# Side-chain substitutions in a minibinder for a tRNA methyltransferase

The surface in question belongs to tRNA (adenine22-N1)-methyltransferase from Negativicoccus succinicivorans, where loops and a short stretch of strand lie beside a group of helices. The binder is a helical protein of 70 residues. All structures here are computed, so read every effect on binding as a prediction rather than a measurement.

Target sequence: MPDGAAPSVTLSPRLQTVADAVPVCDTVADIGSDHGYVSLYLLEKKRARHVIVSDLRKGPLATARQNFCRTQCSAQADFRLGSGLEILQADEADGIILAGMGGPLMRELLQARPEVYQKLAFIILQPMTGQALLRRSLRELGLKIDREWLCEEGKHLYEIIRVVPGTQNLPEELAAVGPYLWESRAPMLARHLQRLIQRAQAHRNGLLHAKERSAARQVELYSLEKHIAQWKEMLQQCESER

Starting binder: DEDAELALYDPEERAWVATLKERGREIWRRRGLSDAEFDEAYRRLASSGDGLDKRAQFDDPEDFADALLR

Each mutant is built on the best design so far, the incumbent, and compared with it. The first incumbent is the starting binder, which the model cannot place reliably on the target.

## D10N

What happens when the binder's loop residue Asp10 trades its acid for an amide?

Prediction: The mutant is less likely to bind, by the model, and is set aside. Neither version finds a dependable position on the target, so contacts cannot explain the difference.

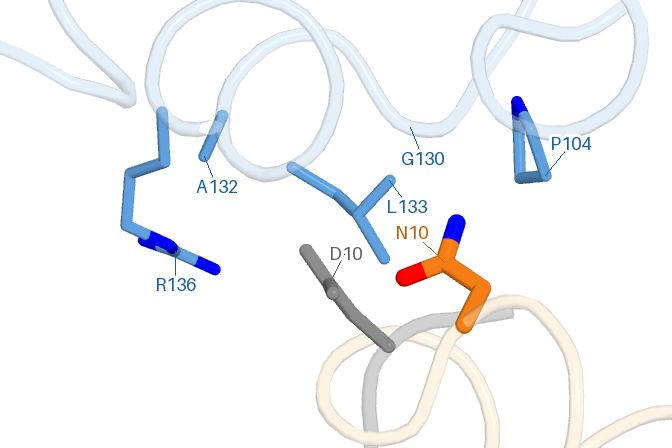
D10N near target Pro104, Gly130 and Leu133, with the old side chain gray, the new one orange and target residues blue. Throughout, dashed lines are the polar contacts of just the one model drawn; the text follows the consensus of the predictions, so the two can differ.

## E13L and F58Y

How does the binder fare with leucine in helix 2 and tyrosine in the loop after helix 4?

Prediction: The pair is strongly advantageous in the model and becomes the incumbent. A defined complex appears, with binder Leu13 against target Thr129 and Arg199, and binder Tyr58 against target Lys155. Leucine plausibly suits the threonine methyl group and the arginine's hydrocarbon stem, but the credit cannot be divided between the substitutions.

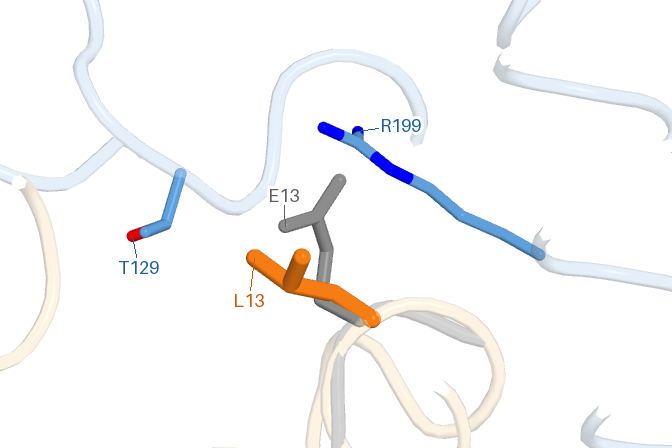
E13L beside target Thr129 and Arg199.

## D53E

What does an extra methylene do to this acidic residue in binder helix 4?

Prediction: It is expected to be damaging, and the incumbent stays. Glu53 still touches target Met128, but its backbone no longer hydrogen-bonds to target His156. Binder Gln57 gains hydrogen bonds to target His156 and Tyr158, and binder Tyr58 meets His156. Meanwhile, binder Leu6, Tyr9 and Leu13 lose touch with target Thr129, Gly130 and Arg199, respectively. These losses may outweigh the gains.

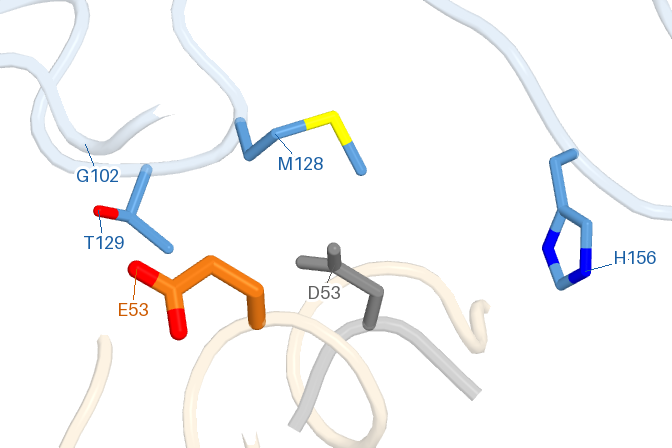
D53E among target Met128, Thr129 and His156.

## E12V

What follows when valine replaces glutamate in binder helix 2?

Prediction: Binding becomes far less likely, by the model, and the mutant is dropped. Glu12 lies along target Arg199, Ala200, His203 and Leu224, whereas the valine mutant has no reliable placement. A short side chain that branches near the backbone may be unable to reach along this groove.

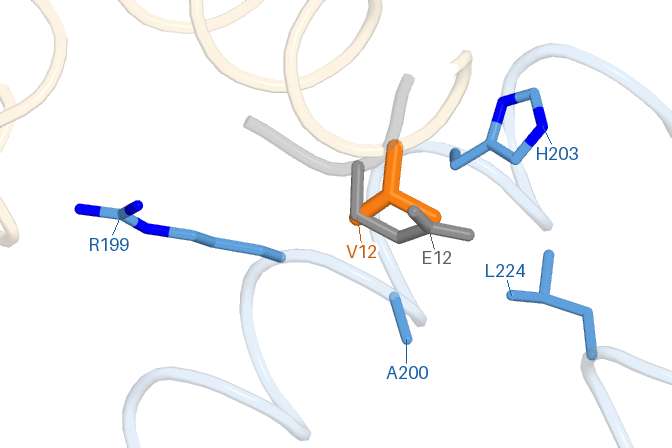
E12V facing target Arg199, Ala200, His203 and Leu224.

## Y9Q and D59L

What is the effect of glutamine in binder helix 1 together with leucine in the loop after helix 4?

Prediction: The model finds this very damaging, so the incumbent stands. Binder Tyr9 rests on target Pro104, Thr129 and Gly130 and hydrogen-bonds to Thr129. Binder Asp59 forms a salt bridge with target Arg191, while its backbone bonds to target Gln198. Removing the aromatic ring or the negative charge could each explain why the mutant no longer docks convincingly.

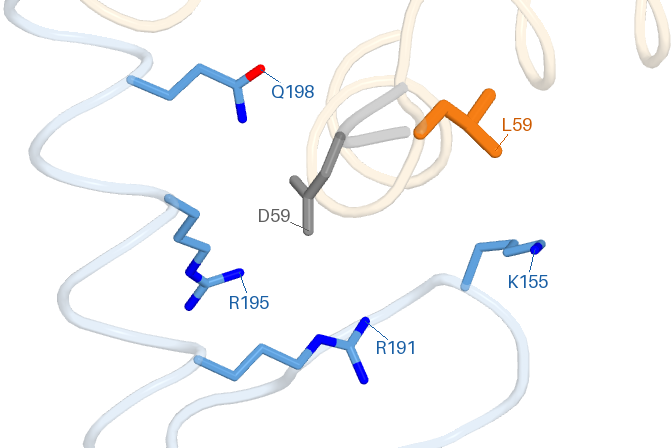
D59L near target Arg191, Arg195 and Gln198.

## E12M and D53E

How do methionine in binder helix 2 and glutamate in helix 4 behave together?

Prediction: This mutant is more likely to bind, by the model, and takes over as incumbent. Binder Met12 lies against target Arg199, Ala200 and His203, without the Leu224 contact of Glu12. Binder Glu53 stays on target Met128, and Gln57 and Tyr58 make the same new contacts as with D53E alone. Binder Leu6 leaves target Thr129, and binder Tyr9 and Asp10 leave target Gly130.

Since D53E alone is unfavorable in the same background, methionine probably supplies the benefit, perhaps by offering length and flexibility without putting a charge in a partly nonpolar groove.

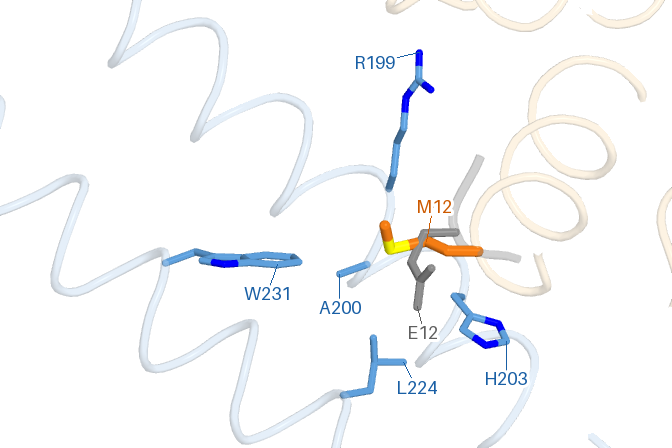
E12M facing target Arg199, Ala200, His203, Leu224 and Trp231.

## E5Q

What comes of neutralizing Glu5 in binder helix 1?

Prediction: A large advantage is predicted, making this the incumbent. Neither glutamate nor glutamine keeps steady contact with the target. Nearby, however, binder Tyr9 and Asp10 settle against target Gly130, and Asp10 regains a hydrogen bond to its backbone. The effect seems indirect, possibly through reduced charge repulsion in the binder's acidic first helix.

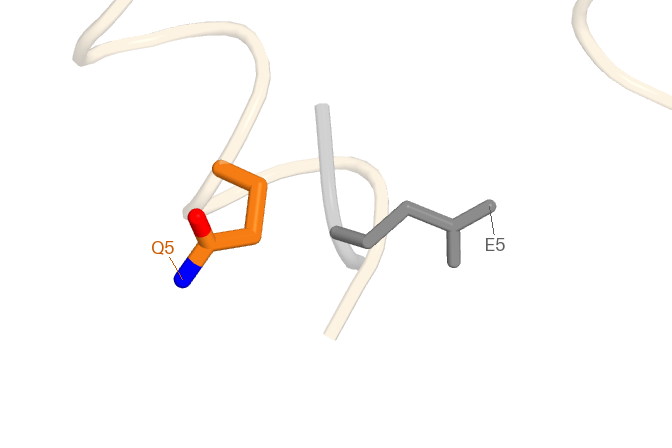
E5Q, with no target residue close enough to be drawn.

## M12Y and Y58F

What if binder position 12 takes an aromatic ring while position 58 gives up its hydroxyl?

Prediction: The mutant is much less likely to bind, by the model, and is not kept. In the incumbent, Met12 spans target Arg199, Ala200, His203, Leu224 and Trp231. Tyr12 keeps these neighbors and adds a hydrogen bond to target His227. Binder Phe58 touches target His156 just as tyrosine does. The contacts leave the decline unexplained.

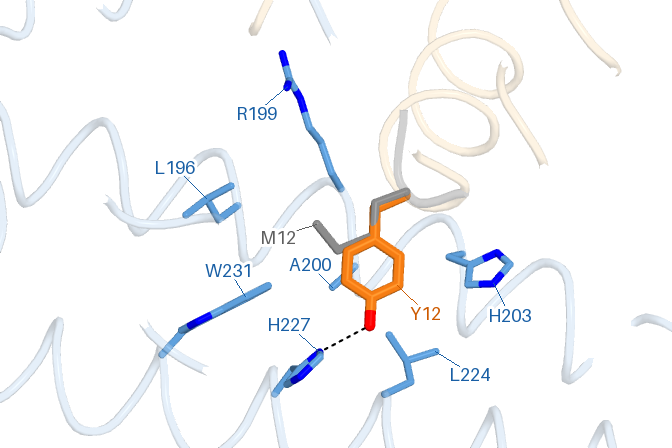
M12Y among target Arg199, His203, Leu224, His227 and Trp231.

## D10M and E53D

How does the binder respond to methionine at loop position 10 and a return to aspartate at 53?

Prediction: Severe damage is predicted, and the incumbent remains. With no credible complex, binder Asp10's bond to the target Gly130 backbone and binder Glu53's contact with target Met128 are both unaccounted for. Methionine cannot reproduce that hydrogen bond well, a plausible cause, although the substitutions are not separated.

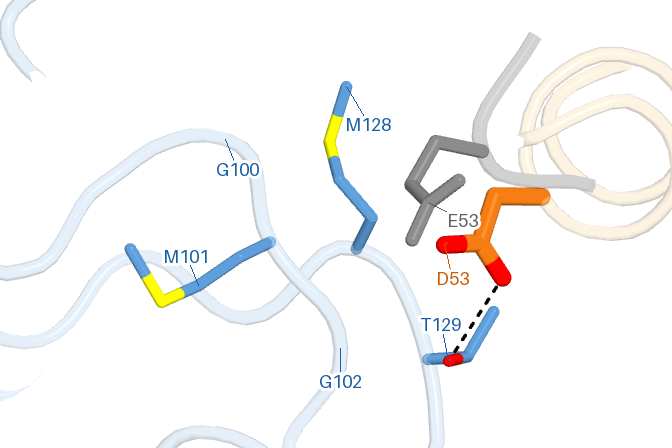
E53D near target Gly102, Met128 and Thr129.

## L52Y

What does tyrosine do in place of leucine in binder helix 4?

Prediction: It makes binding much less likely, by the model, and is discarded. Leu52 sits against target Thr129, but Tyr52 has no lasting partner on the target. Binder Tyr58 gains contact with target Lys155, while binder Asp59 loses its salt bridge to target Arg195. The ring may be too bulky for the place leucine occupies.

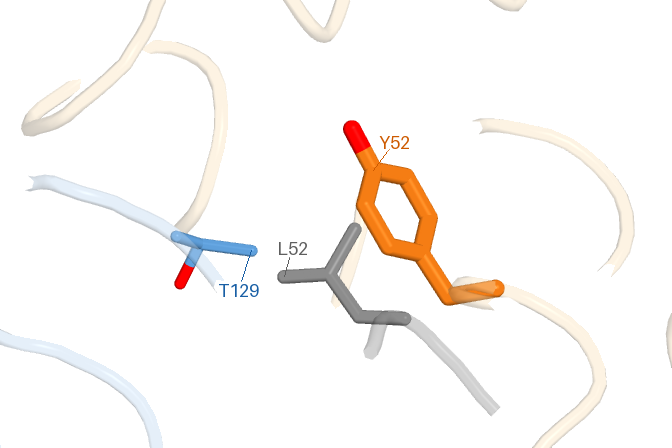
L52Y beside target Thr129.

## M12Y and A56V

What results from tyrosine in binder helix 2 combined with valine in helix 4?

Prediction: This combination is predicted to be highly damaging and is not carried forward. In the incumbent, Met12 fills its groove and the Ala56 backbone hydrogen-bonds to target Arg199. The mutant cannot be positioned with confidence. Tyr12 still docks when paired with Phe58, so valine may add crowding, though neither substitution is tested alone.

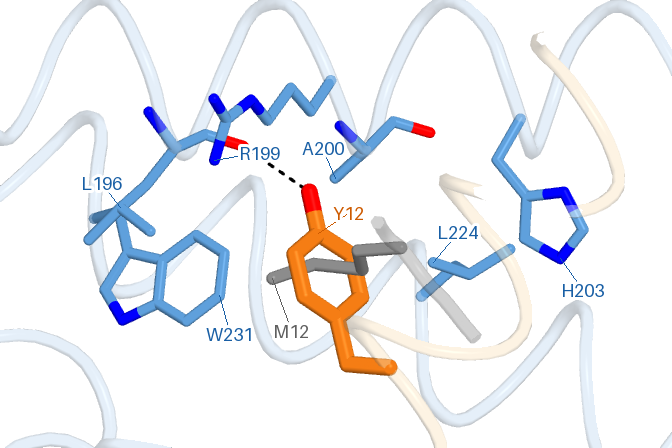
M12Y near target Leu196, Arg199, His203 and Trp231.

## L13H

What changes when histidine replaces leucine in binder helix 2?

Prediction: The modeled chance of binding falls sharply, and Leu13 stays. Leucine touches target Thr129, whereas histidine lies against target Arg199 and hydrogen-bonds to it. The binder Ala56 backbone loses its own bond to that arginine, binder Tyr9 leaves target Gly130, and binder Met12 leaves target Leu224. The polar ring appears to gain its bond at its neighbors' expense.

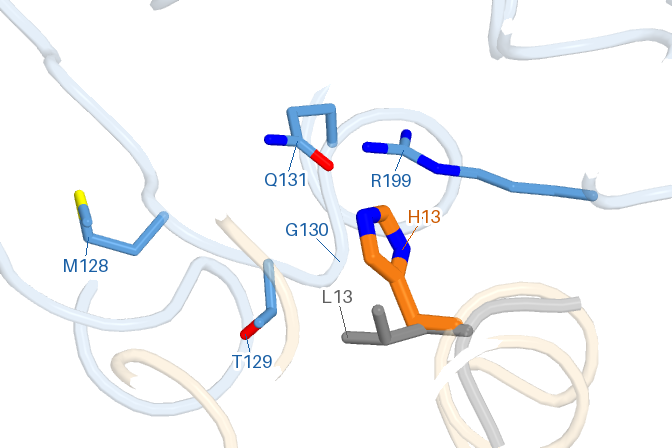
L13H between target Thr129 and Arg199.

## Q57S and Y58F

How do serine at the end of binder helix 4 and phenylalanine just after it affect the design?

Prediction: They are expected to be very damaging, leaving the incumbent in place. Binder Gln57 hydrogen-bonds to target His156 through its backbone and also bonds to target Tyr158. Ser57 still touches and bonds to His156 but loses Tyr158, probably for lack of reach. Binder Phe58 loses tyrosine's contact with His156, and binder Asp59 loses its salt bridges to target Arg195 and Arg199. Either substitution could be responsible.

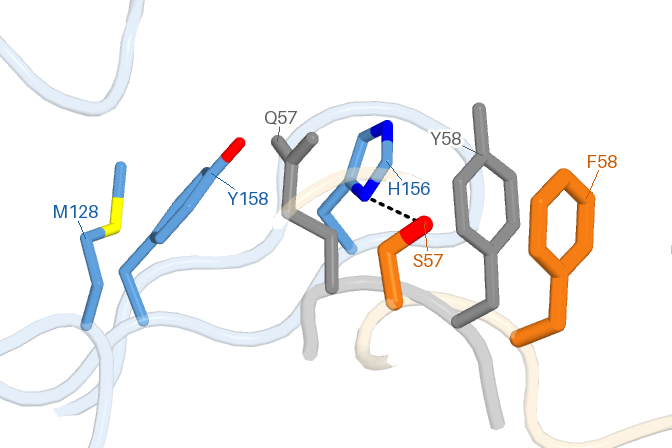
Q57S and Y58F near target Met128, His156 and Tyr158.

## D10S and D59N

What happens when these binder loop aspartates become neutral polar residues?

Prediction: By the model, binding is far less likely, and the mutant is rejected. Asp10 holds target Gly130, while Asp59 pairs with target Arg195 and Arg199 and bonds through its backbone to target Gln198. The mutant docks differently, with Ser10 at target Cys25, Asp26 and Asp94, and Asn59 bonded to target Arg49. The shift suggests that one or both carboxylates help locate the binder.

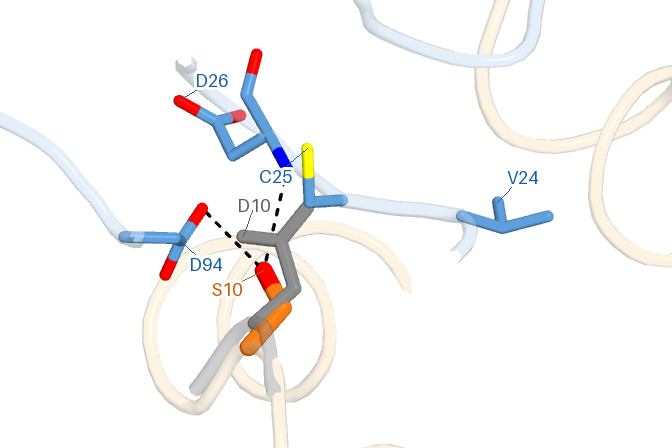
D10S near target Cys25, Asp26 and Asp94.

## A56E and Y58M

What is the result of glutamate in binder helix 4 and methionine in the following loop?

Prediction: Heavy damage is predicted, and the incumbent is retained. The mutant has no trustworthy placement to preserve the Ala56 backbone bond to target Arg199 or the Tyr58 contact with target His156. Crowding at 56 or loss of the ring at 58 could be the reason.

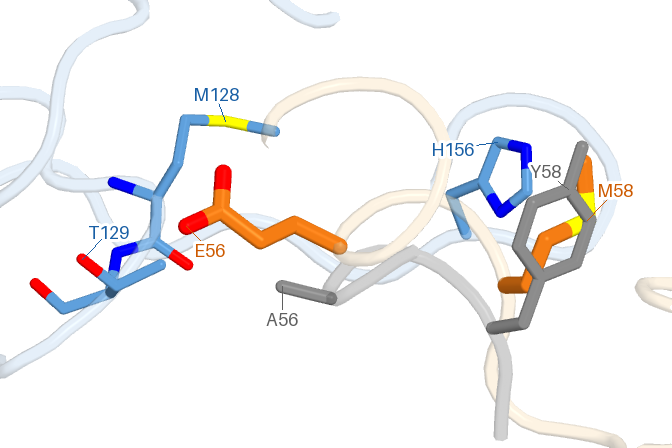
A56E and Y58M near target Met128, Thr129 and His156.

## D10N and M12I

How does asparagine at binder loop position 10 work with isoleucine in helix 2?

Prediction: The mutant is far less likely to bind, by the model, and is not adopted. Asp10 at target Gly130 and Met12 in the helical groove give way to an uncertain complex. Isoleucine branches near the backbone as valine does, and D10N is also unfavorable in the starting binder, so both may contribute.

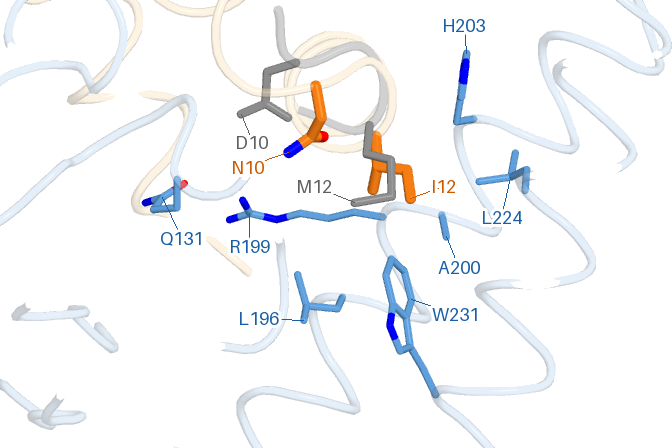
D10N and M12I near target Gln131, Arg199, His203 and Leu224.

## The resulting design

The best design overall carries E5Q, E12M, E13L, D53E and F58Y. It has a confidently modeled interface and is predicted to be far more likely to bind than the starting binder.

Final binder: DEDAQLALYDPMLRAWVATLKERGREIWRRRGLSDAEFDEAYRRLASSGDGLEKRAQYDDPEDFADALLR

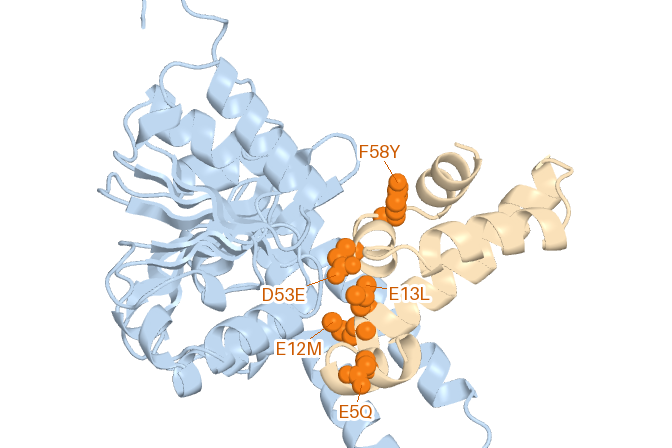
The final complex, with the target pale blue, the binder pale orange and side chains that differ from the start as orange spheres.

## What this target wants from a binder

At the target's helical groove, lined by Arg199, Ala200, His203, Leu224 and Trp231, the predictions favor a long, unbranched side chain at binder position 12, with methionine the best tried. Binder Pro11, Ala15 and Trp16 cover neighboring surface. Valine at 12 fares poorly, as do the combinations containing isoleucine or tyrosine.

At the target's Thr129 and Gly130 loop, they favor leucines at binder 13 and 52, aromatic Tyr9, and Asp10 bonding to the target backbone. Histidine at 13 and tyrosine at 52 are best avoided. Away from the interface, neutral Gln5 is preferred to glutamate.

Elsewhere, the favored design sets binder Glu53 on target Met128, though this substitution is unfavorable alone. Binder Gln57 reaches target His156 and Tyr158, with binder Tyr58 against His156, and small Ala56 offers its backbone to target Arg199. Acidic side chains meet the basic patch: binder Asp59 pairs with target Arg195 and Arg199, and binder Asp63 with target Lys155. The evidence for positions 9, 10 and 56 to 59 comes mostly from paired substitutions, so those preferences are less certain, and Asp63 is untested.